Biochemist: What are we starting from?

The target is the bacterial transcription termination/antitermination protein NusG: MENHDDSLEPEQAGGHLCHTPPGKEWYALYVQVNHEKEVVKRLEQKEVGCFLPLMETWSKRRDRRKKIQLPMFPGYVFVHVLRDSYVHLTVVKTPGALSLLHNSQGPLSIPSYQVENLRTMINSIQPLEIHPYLRQGDWVHVVRGPLAGCIGILNRVDPKKGRLIVSVDIIKKSVSVELDLEDVEPAIAPICM

The starting design is a 63-residue minibinder: SQKEWIEIFLSLLNTSKDLDEALIKFGKIMMRKQYPPEEDNEFTFYNPTKERFIRVRRRGRKQ

Here is the predicted structure of the unmutated complex.
């Protein structure tokens, strides 16, 4: 992460990250396909840490919805829970959930050997261009549409639709506009100097 | 296979400091393993914990 500032403090508040002492670990939960979002909602209602990884992808060619958000792994949701058979049973009994991904020793949480191989592989990958991320409060540059060329502040994000609400200064007035994620890029805050 | 990719991502989740790091690493691995370096590639992921998008982009090397 290149812009290192106060984001580290929120990390303290989320003390359930994977490097905590023998506590929660990530597991893969197999669920009914196309029910991933419902299962996540039910798990959240039980206060179970969970994550449905979504990736922007192109729908069919010549479509009107060129980019949509789809599960990276259809039929799978990731849960962050204690290594505890009662907790695991509670997760699996969630409506729409089918089973935890497992091996001969039980639910698979950390492929120990693969961890070291992955770390080596990642460190050997030549540098790629990492795009800055977009979040509320970031400055963005509009690159397509009637407001192309403008700079504004991202007010709101709708990840399900890939839509953004951006405040843009136009003739000494700020307006909020709805833009697609693909129509903006990260920008540097305007300055007086 | 999907199972192998799930195991890779699960390993990243359990060894990264946060979801951003796991997603970035996963994008790097996908680009290395599944796409020729001549192609422009871009993946956009969402981190719900920080409520933000992360974009991993590689410009194709083909001039």
């Amino acid at each position: 992460m290149e812009n290192h500032d106060d984001s580290l403090e929120p990390e303290q508040a989320g003390g359930h990250l994977c490097h905590t002492p023998p506590g929660k670990e990530w597991y893969a939960l197999y669920v009914q396909v196309n029910h991933e979002k419902e299962v996540v909602k039910r798990l959240e209602q039980k206060e179970v840490g969970c994550f449905l990884p979504l990736m922007e992808t192109w729908s069919k060619r010549r479509d009107r919805r060129k980019k949509i958000q789809l599960p990276m792994f259809p039929g799978y949701v990731f849960v962050h829970v204690l290594r505890d058979s009662y907790v695991h049973l509670t997760v699996v009994k969630t409506p729409g959930a089918l089973s935890l991904l497992h091996n001969s020793q039980g639910p698979l949480s950390i492929p120990s050997y693969q961890v070291e191989n992955l770390r080596t592989m990642i460190n050997s990958i030549q540098p790629l261009e990492i795009h800055p991320y977009l979040r509320q409060g970031d400055w963005v540059h509009v690159v397509r549409g009637p407001l192309a060329g403008c700079i504004g502040i991202l007010n709101r994000v709708d990840p399900k639709k890939g839509r953004l609400i951006v405040s843009v200064d136009i003739i000494k007035k700020s307006v909020s506009v709805e833009l697609d994620l693909e129509d903006v890029e990260p920008a540097i805050a305007p300055i007086c100097m | 296979s999907q199972k192998e990719w799930i195991e890779i991502f699960l390993s990243l989740l359990n060894t990264s400091k946060d979801l951003d790091e796991a997603l970035i690493k996963f994008g790097k691995i996908m680009m290395r393993k599944q796409y020729p370096p001549e192609e422009d590639n871009e993946f956009t992921f969402y981190n719900p914990t920080k409520e933000r998008f992360i974009r991993v982009r590689r410009r194709g090397r083909k001039q």

Structural biologist: Every structure and effect here comes from computational prediction, and none has been confirmed by experiment. The binder has two helices followed by two strands. Its first helix lays I6, F9, L10 and L13 against an aromatic patch that includes target W26, F51, F73 and F78. The second reaches target M72, I122 and L128. Its first strand puts F43 and F45 against target M55, and its second pairs backbone to backbone with the target between E129 and L134.

Biochemist: What happens with F45->L, E51->R and R55->E together?

Structural biologist: That mutant is predicted to bind far worse than the starting design. Binder F45 rests on target M55 and M72, E51 grazes target R135, and R55 makes a backbone hydrogen bond with target H131. The mutant has no reliable placement, so its contacts are unknown. Losing the ring or putting a positive charge near target R135 could each hurt, but the effects cannot be separated.

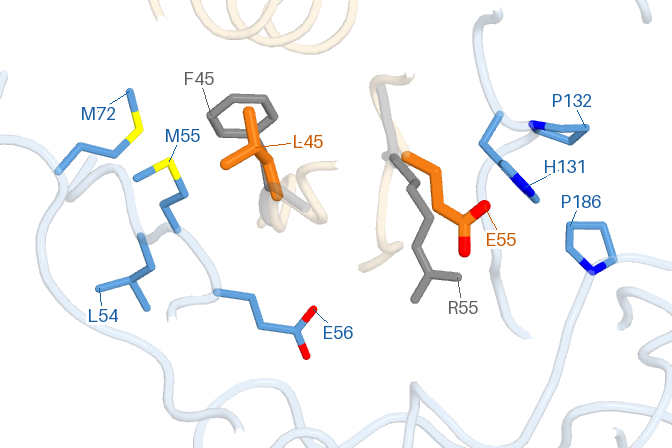
F45->L and R55->E overlaid on the earlier pose near target M55, M72 and H131, with old side chains gray, new ones orange and target residues blue. The close-ups each come from a single predicted structure, whose polar contacts are dashed; a bond that most other predictions lack is treated as absent in the text.

Biochemist: And Q2->Y with K17->A?

Structural biologist: Predicted affinity is lower. Binder Q2, in the first helix, hydrogen bonds to the backbone of target P74, while K17 sits in a loop without a lasting contact. Tyrosine may be unable to keep that bond, though the mutant's position is too uncertain to tell, and alanine may contribute.

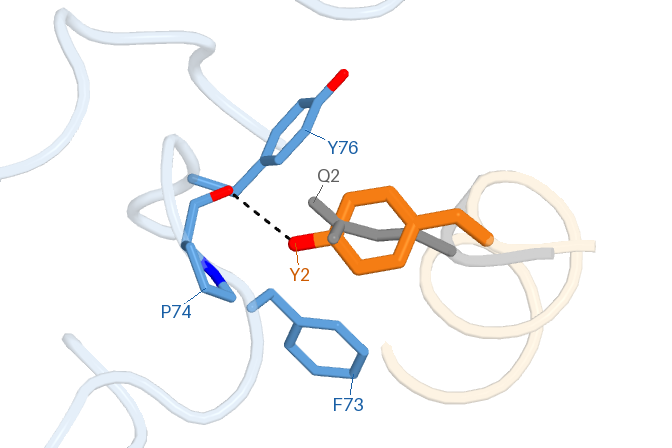
Q2->Y beside target F73, P74 and Y76.

Biochemist: What about F45->V alone?

Structural biologist: It is predicted to be very harmful, and no dependable complex emerges. Valine is hydrophobic but short, so I infer that it cannot cover target M55 and M72 as the ring does. Methionine side chains pack well against aromatic faces.

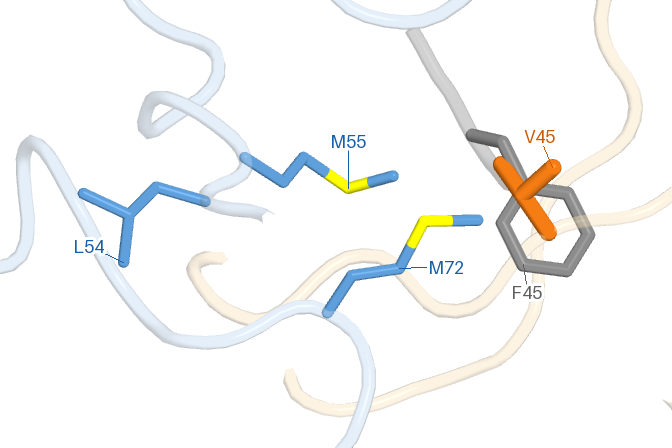
F45->V with target L54, M55 and M72.

Biochemist: How does F45->Y do, paired with S16->N?

Structural biologist: This mutant is predicted to bind much more weakly and has no well-defined pose. Binder S16 is a loop residue with no regular partner. Tyrosine keeps the ring but adds a hydroxyl, which may sit badly between the target's methionines. S16->N clouds that reading, but the results with leucine, valine and tyrosine all fit a preference for phenylalanine.

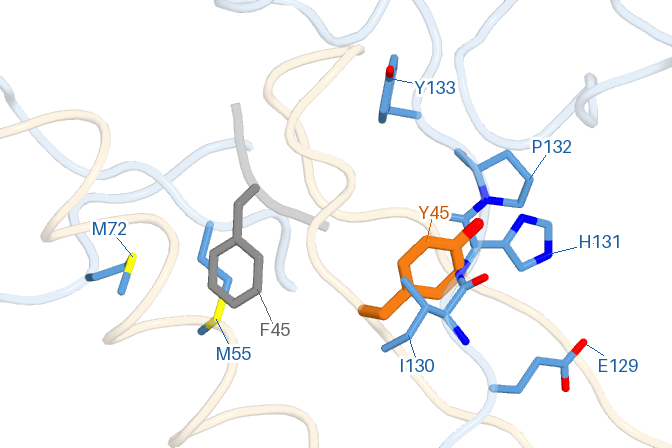
F45->Y overlaid on the earlier pose, with target M55, M72 and E129 through Y133.

Biochemist: What does K50->S do?

Structural biologist: It is predicted to be beneficial, and this mutant becomes the current lead. The lysine, in the loop between the binder's strands, has no steady contact, and serine just brushes target R135. Elsewhere, binder L23 gains target M72 and Y46 gains target L54 and V157, while N14 loses target I110. Removing a positive charge near an arginine may let the strands settle more closely.

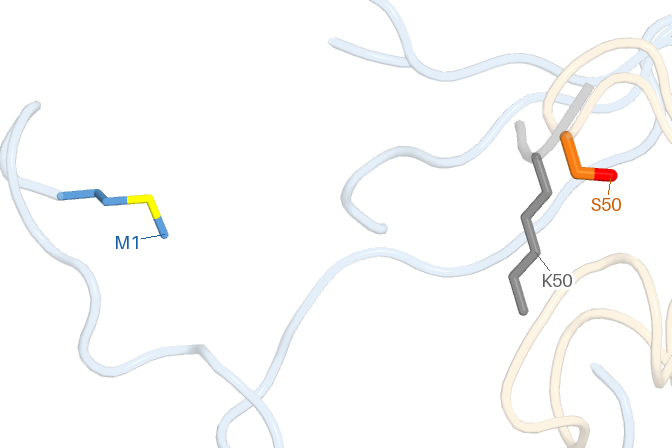
K50->S with target M1.

Biochemist: Take F26->W, R52->W and I54->Y on that background.

Structural biologist: Predicted affinity is far lower than for the current lead. Binder F26, in the second helix, touches target M72 and F73. On the second strand, R52 lies along target Y133, L134 and R135, and I54 meets target Y133. Larger rings might crowd these sites, but without a trustworthy pose I cannot say which matters.

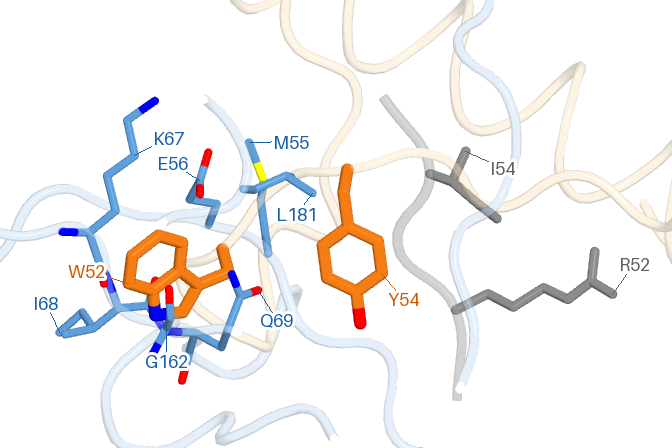
R52->W and I54->Y overlaid on the earlier pose, with target M55, E56, Q69 and L181.

Biochemist: And F9->V, L12->R and L13->F in the first helix?

Structural biologist: The combination is predicted to be strongly deleterious. Binder F9 nestles among target F51, P53, M72, F73 and F78, L12 touches target L118, and L13 meets target W26, F51 and F78. The mutant cannot be placed with confidence. A cavity, a charge on a greasy surface and extra bulk are all plausible causes.

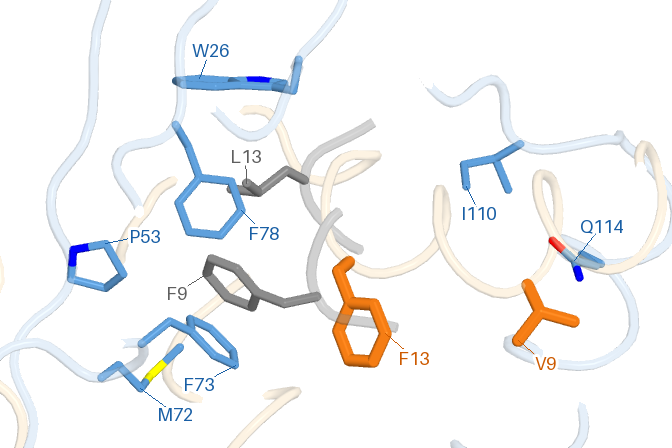
F9->V and L13->F overlaid on the earlier pose, with target W26, P53, M72, F73 and F78.

Biochemist: What comes of the charge reversals K3->E and E21->R?

Structural biologist: They are predicted to weaken binding greatly, leaving the binder's position unresolved. K3, in the binder's first helix, only skims target L101, and E21, in the second, has no persistent partner. Those contacts do not explain the loss.

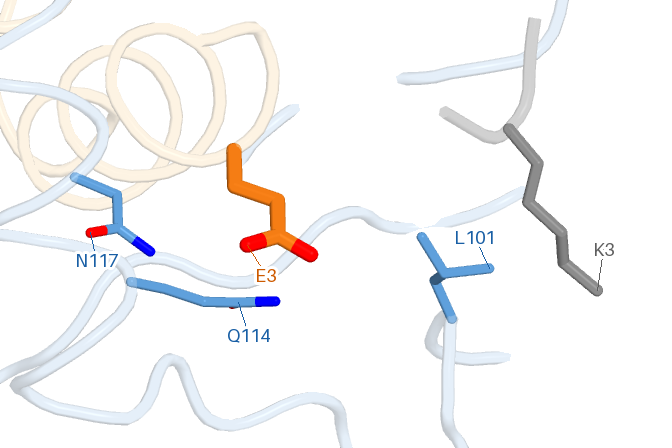
K3->E overlaid on the earlier pose, near target L101, Q114 and N117.

Biochemist: How about I6->V with V56->S?

Structural biologist: That mutant is predicted to bind much worse, with no credible pose. Binder I6 contacts target F73, Y76, F78 and L101, and V56, on the second strand, contacts target I130. Both substitutions remove hydrophobic surface, and serine also favors strands less than valine does. This pair alone cannot assign the loss.

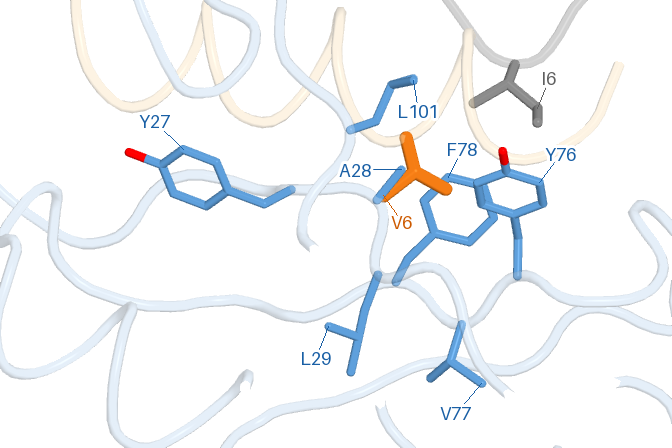
I6->V overlaid on the earlier pose, with target Y76, F78 and L101.

Biochemist: What about L19->S, R32->E and E42->Q?

Structural biologist: This mutant is predicted to bind more tightly and takes over as the current lead, keeping K50->S. In the binder's second helix, S19 retains the leucine's contact with target F51 but loses target W26, and E32 lies against target I125 as arginine did. On the first strand, E42 sat near the like charge of target E56, whereas neutral Q42 lightly touches target E56 and K67. Relieved repulsion is a reasonable guess, but the credit belongs to the set.

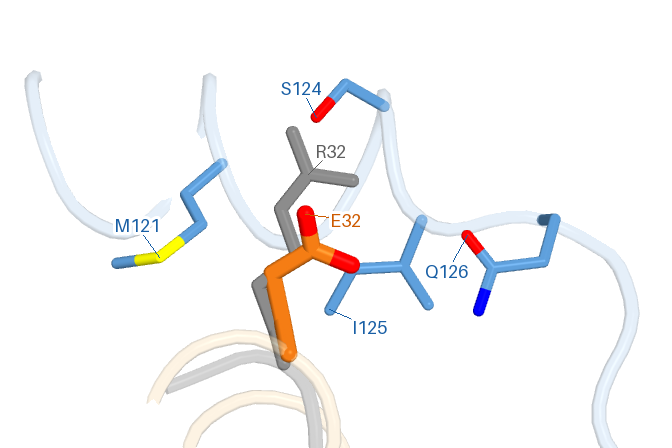
R32->E beside target M121, S124, I125 and Q126.

Biochemist: And S11->Q with R52->K?

Structural biologist: Predicted affinity is much lower. In the first helix, binder S11 touches target P111, while glutamine instead reaches target I110, V115 and L118 and hydrogen bonds to the backbone of target Q114. K52 keeps target Y133 but drops the arginine's contacts with target L134 and R135. Binder F53 also loses its backbone bond to target L134, R57 its salt bridge to target E129, and P48 its contact with target F51. The loosened strand pairing may outweigh the helix's new contacts, whichever substitution causes it.

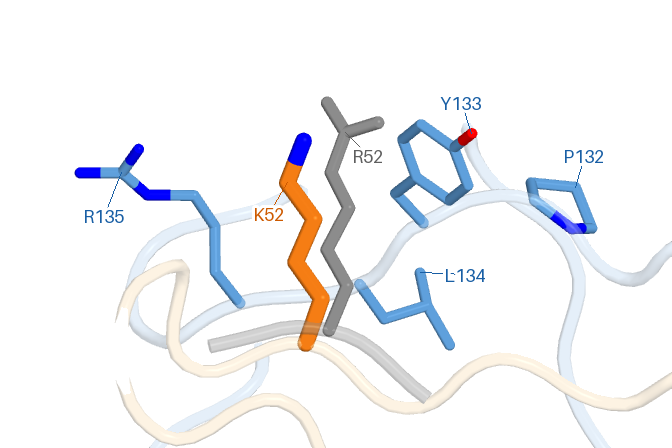
R52->K with target P132, Y133, L134 and R135.

Biochemist: What does F9->L do by itself?

Structural biologist: It is predicted to be highly deleterious, and the binder finds no definite position. Leucine is hydrophobic too, but probably lacks the broad, flat surface needed to fill the pocket among target F51, P53, M72, F73 and F78. That also fits the earlier mutant carrying valine here.

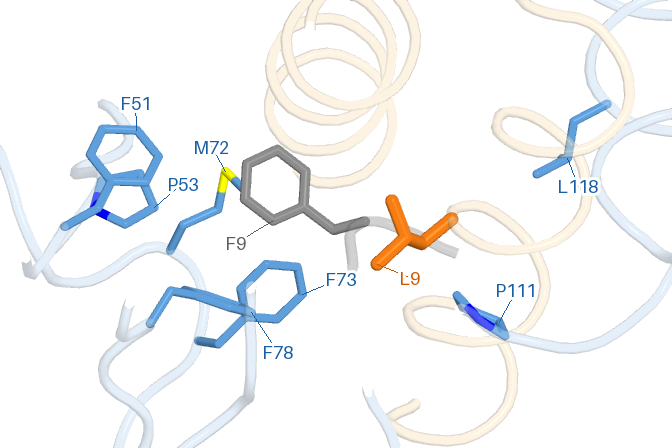
F9->L overlaid on the earlier pose, among target F51, P53, M72, F73 and F78.

Biochemist: How do I24->M and Y46->L fare?

Structural biologist: Together they are predicted to bind far more weakly. Binder I24, in the second helix, meets target I130. Y46, on the first strand, bonds backbone to backbone with target L54 and covers target L54, V157 and P159. Leucine might not span that surface, but the mutant's placement is unreliable and methionine could share the blame.

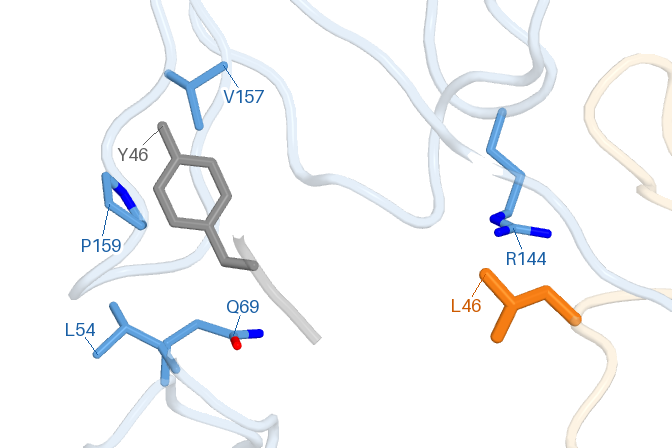
Y46->L overlaid on the earlier pose, with target L54, V157 and P159.

Biochemist: And S50->G with R55->K?

Structural biologist: The pair is predicted to be very harmful, with no settled complex. Binder S50 only grazes target R135, and R55 bonds to target H131 through its backbone, which lysine could also do. The contacts give no clear reason, though glycine might make the loop too flexible.

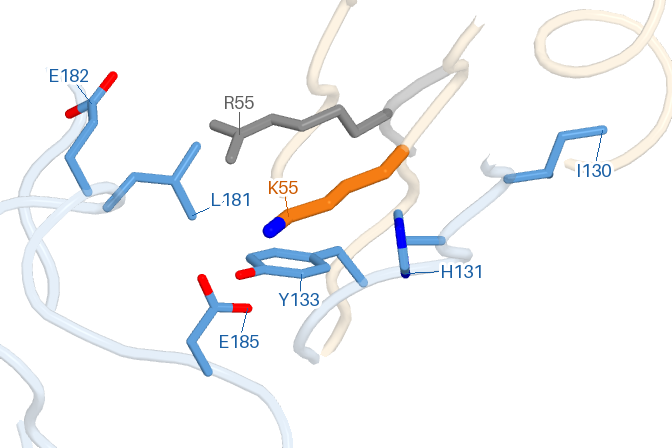
R55->K overlaid on the earlier pose, near target I130, H131 and Y133.

Biochemist: What about K25->F?

Structural biologist: Predicted affinity falls sharply, and the pose becomes uncertain. Binder K25, in the second helix, leans on target I122. Lysine can offer its carbon chain to a hydrophobic neighbor while keeping its charge in water, and a rigid ring may not fit the same space.

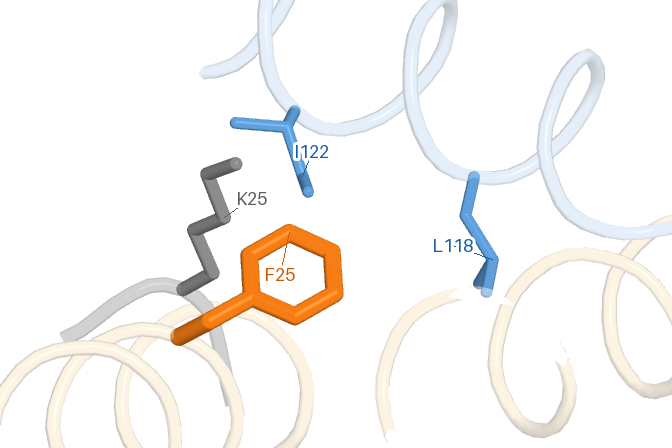
K25->F overlaid on the earlier pose, beside target L118 and I122.

Biochemist: What happens with L23->V, I54->V and V56->Y?

Structural biologist: That mutant is predicted to bind far worse. Binder L23 contacts target F51 and M72, I54 now only skims target H131 through Y133, and V56 meets target I130. Valine could leave a gap in the helix's packing, or tyrosine could crowd the strand. No convincing pose is available to decide.

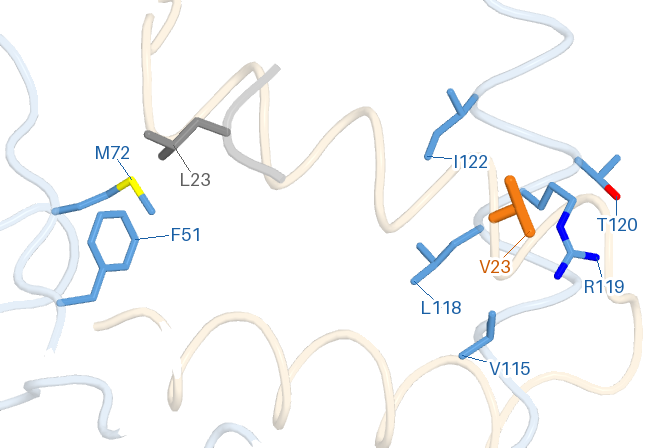
L23->V overlaid on the earlier pose, with target F51, M72, L118 and I122.

Biochemist: And E51->D with R58->Q, on the second strand?

Structural biologist: They are predicted to be strongly deleterious. Binder D51 forms a salt bridge with target R135, which glutamate only brushed, but Q58 gives up the arginine's packing on target L128. The binder shifts, with Y46 losing target P159 and R52 losing target Y133 and R135. The new salt bridge apparently does not make up for the lost packing.

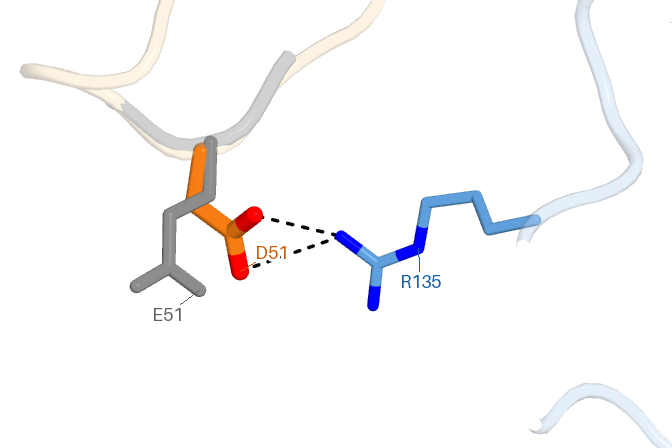
E51->D beside target R135, with the old binder overlaid on the new pose.

Biochemist: How does I6->V do with N41->V?

Structural biologist: This mutant is predicted to bind better and becomes the current lead. Binder V6 keeps target F73, Y76 and F78 but lets go of target L101, and Q2 gains target Y76. Binder L23 loses target F51, while K28 and V56 lose target I130. Position 41, on the first strand, has no steady contact either way, so the contacts do not explain the gain, though valine may stabilize that strand. Since V6 is tolerated here, V56->S looks the likelier cause of the earlier loss, albeit on a different background.

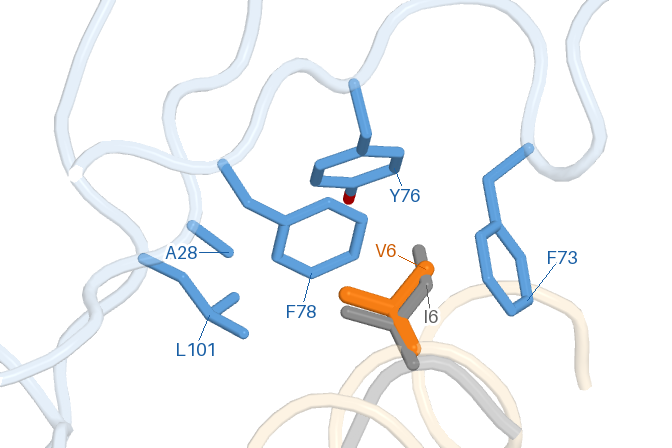
I6->V with target A28, F73, Y76, F78 and L101.

Biochemist: Which design is best overall?

Structural biologist: That last mutant, carrying I6->V, L19->S, R32->E, N41->V, E42->Q and K50->S. It is predicted to bind far more tightly than the starting design, with a confidently modelled interface.

Its sequence is: SQKEWVEIFLSLLNTSKDSDEALIKFGKIMMEKQYPPEEDVQFTFYNPTSERFIRVRRRGRKQ

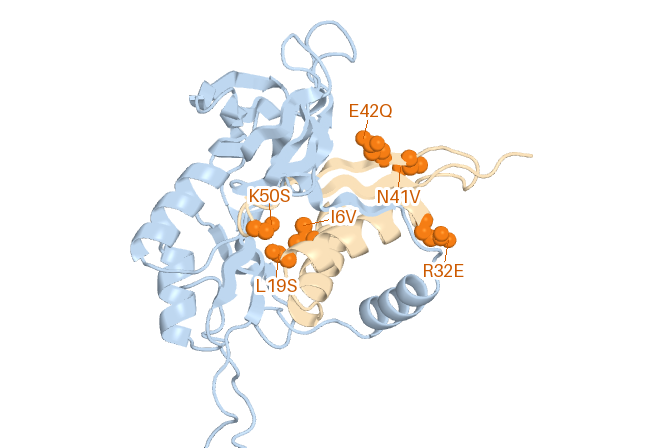
The final complex, with the target pale blue, the binder pale orange and side chains that differ from the start as orange spheres.

Biochemist: So what does this target want from a binder?

Structural biologist: The predictions favor phenylalanine at binder position 9, in the target's aromatic pocket, and at 45, against target M55 and M72. They also favor flexible lysine over phenylalanine at 25. Single substitutions support each of these.

The modelled interface further relies on hydrophobic side chains at binder 6, 10, 13 and 26, on N14 bonding to the backbone of target W26 and S109, and on strand pairing, with the rings of binder Y46 and F53 covering target P159 and V157. Arginines at binder 52, 55 and 58 seem worth keeping, though each changed only alongside other substitutions.

The predicted gains come mostly from the margins, with serine at binder 50 and, as part of a set, neutral glutamine at 42 near target E56. The predictions argue against shrinking the central phenylalanines, adding bulky rings to the strand that pairs with target E129 through L134, or trading established packing and backbone pairing for a new contact.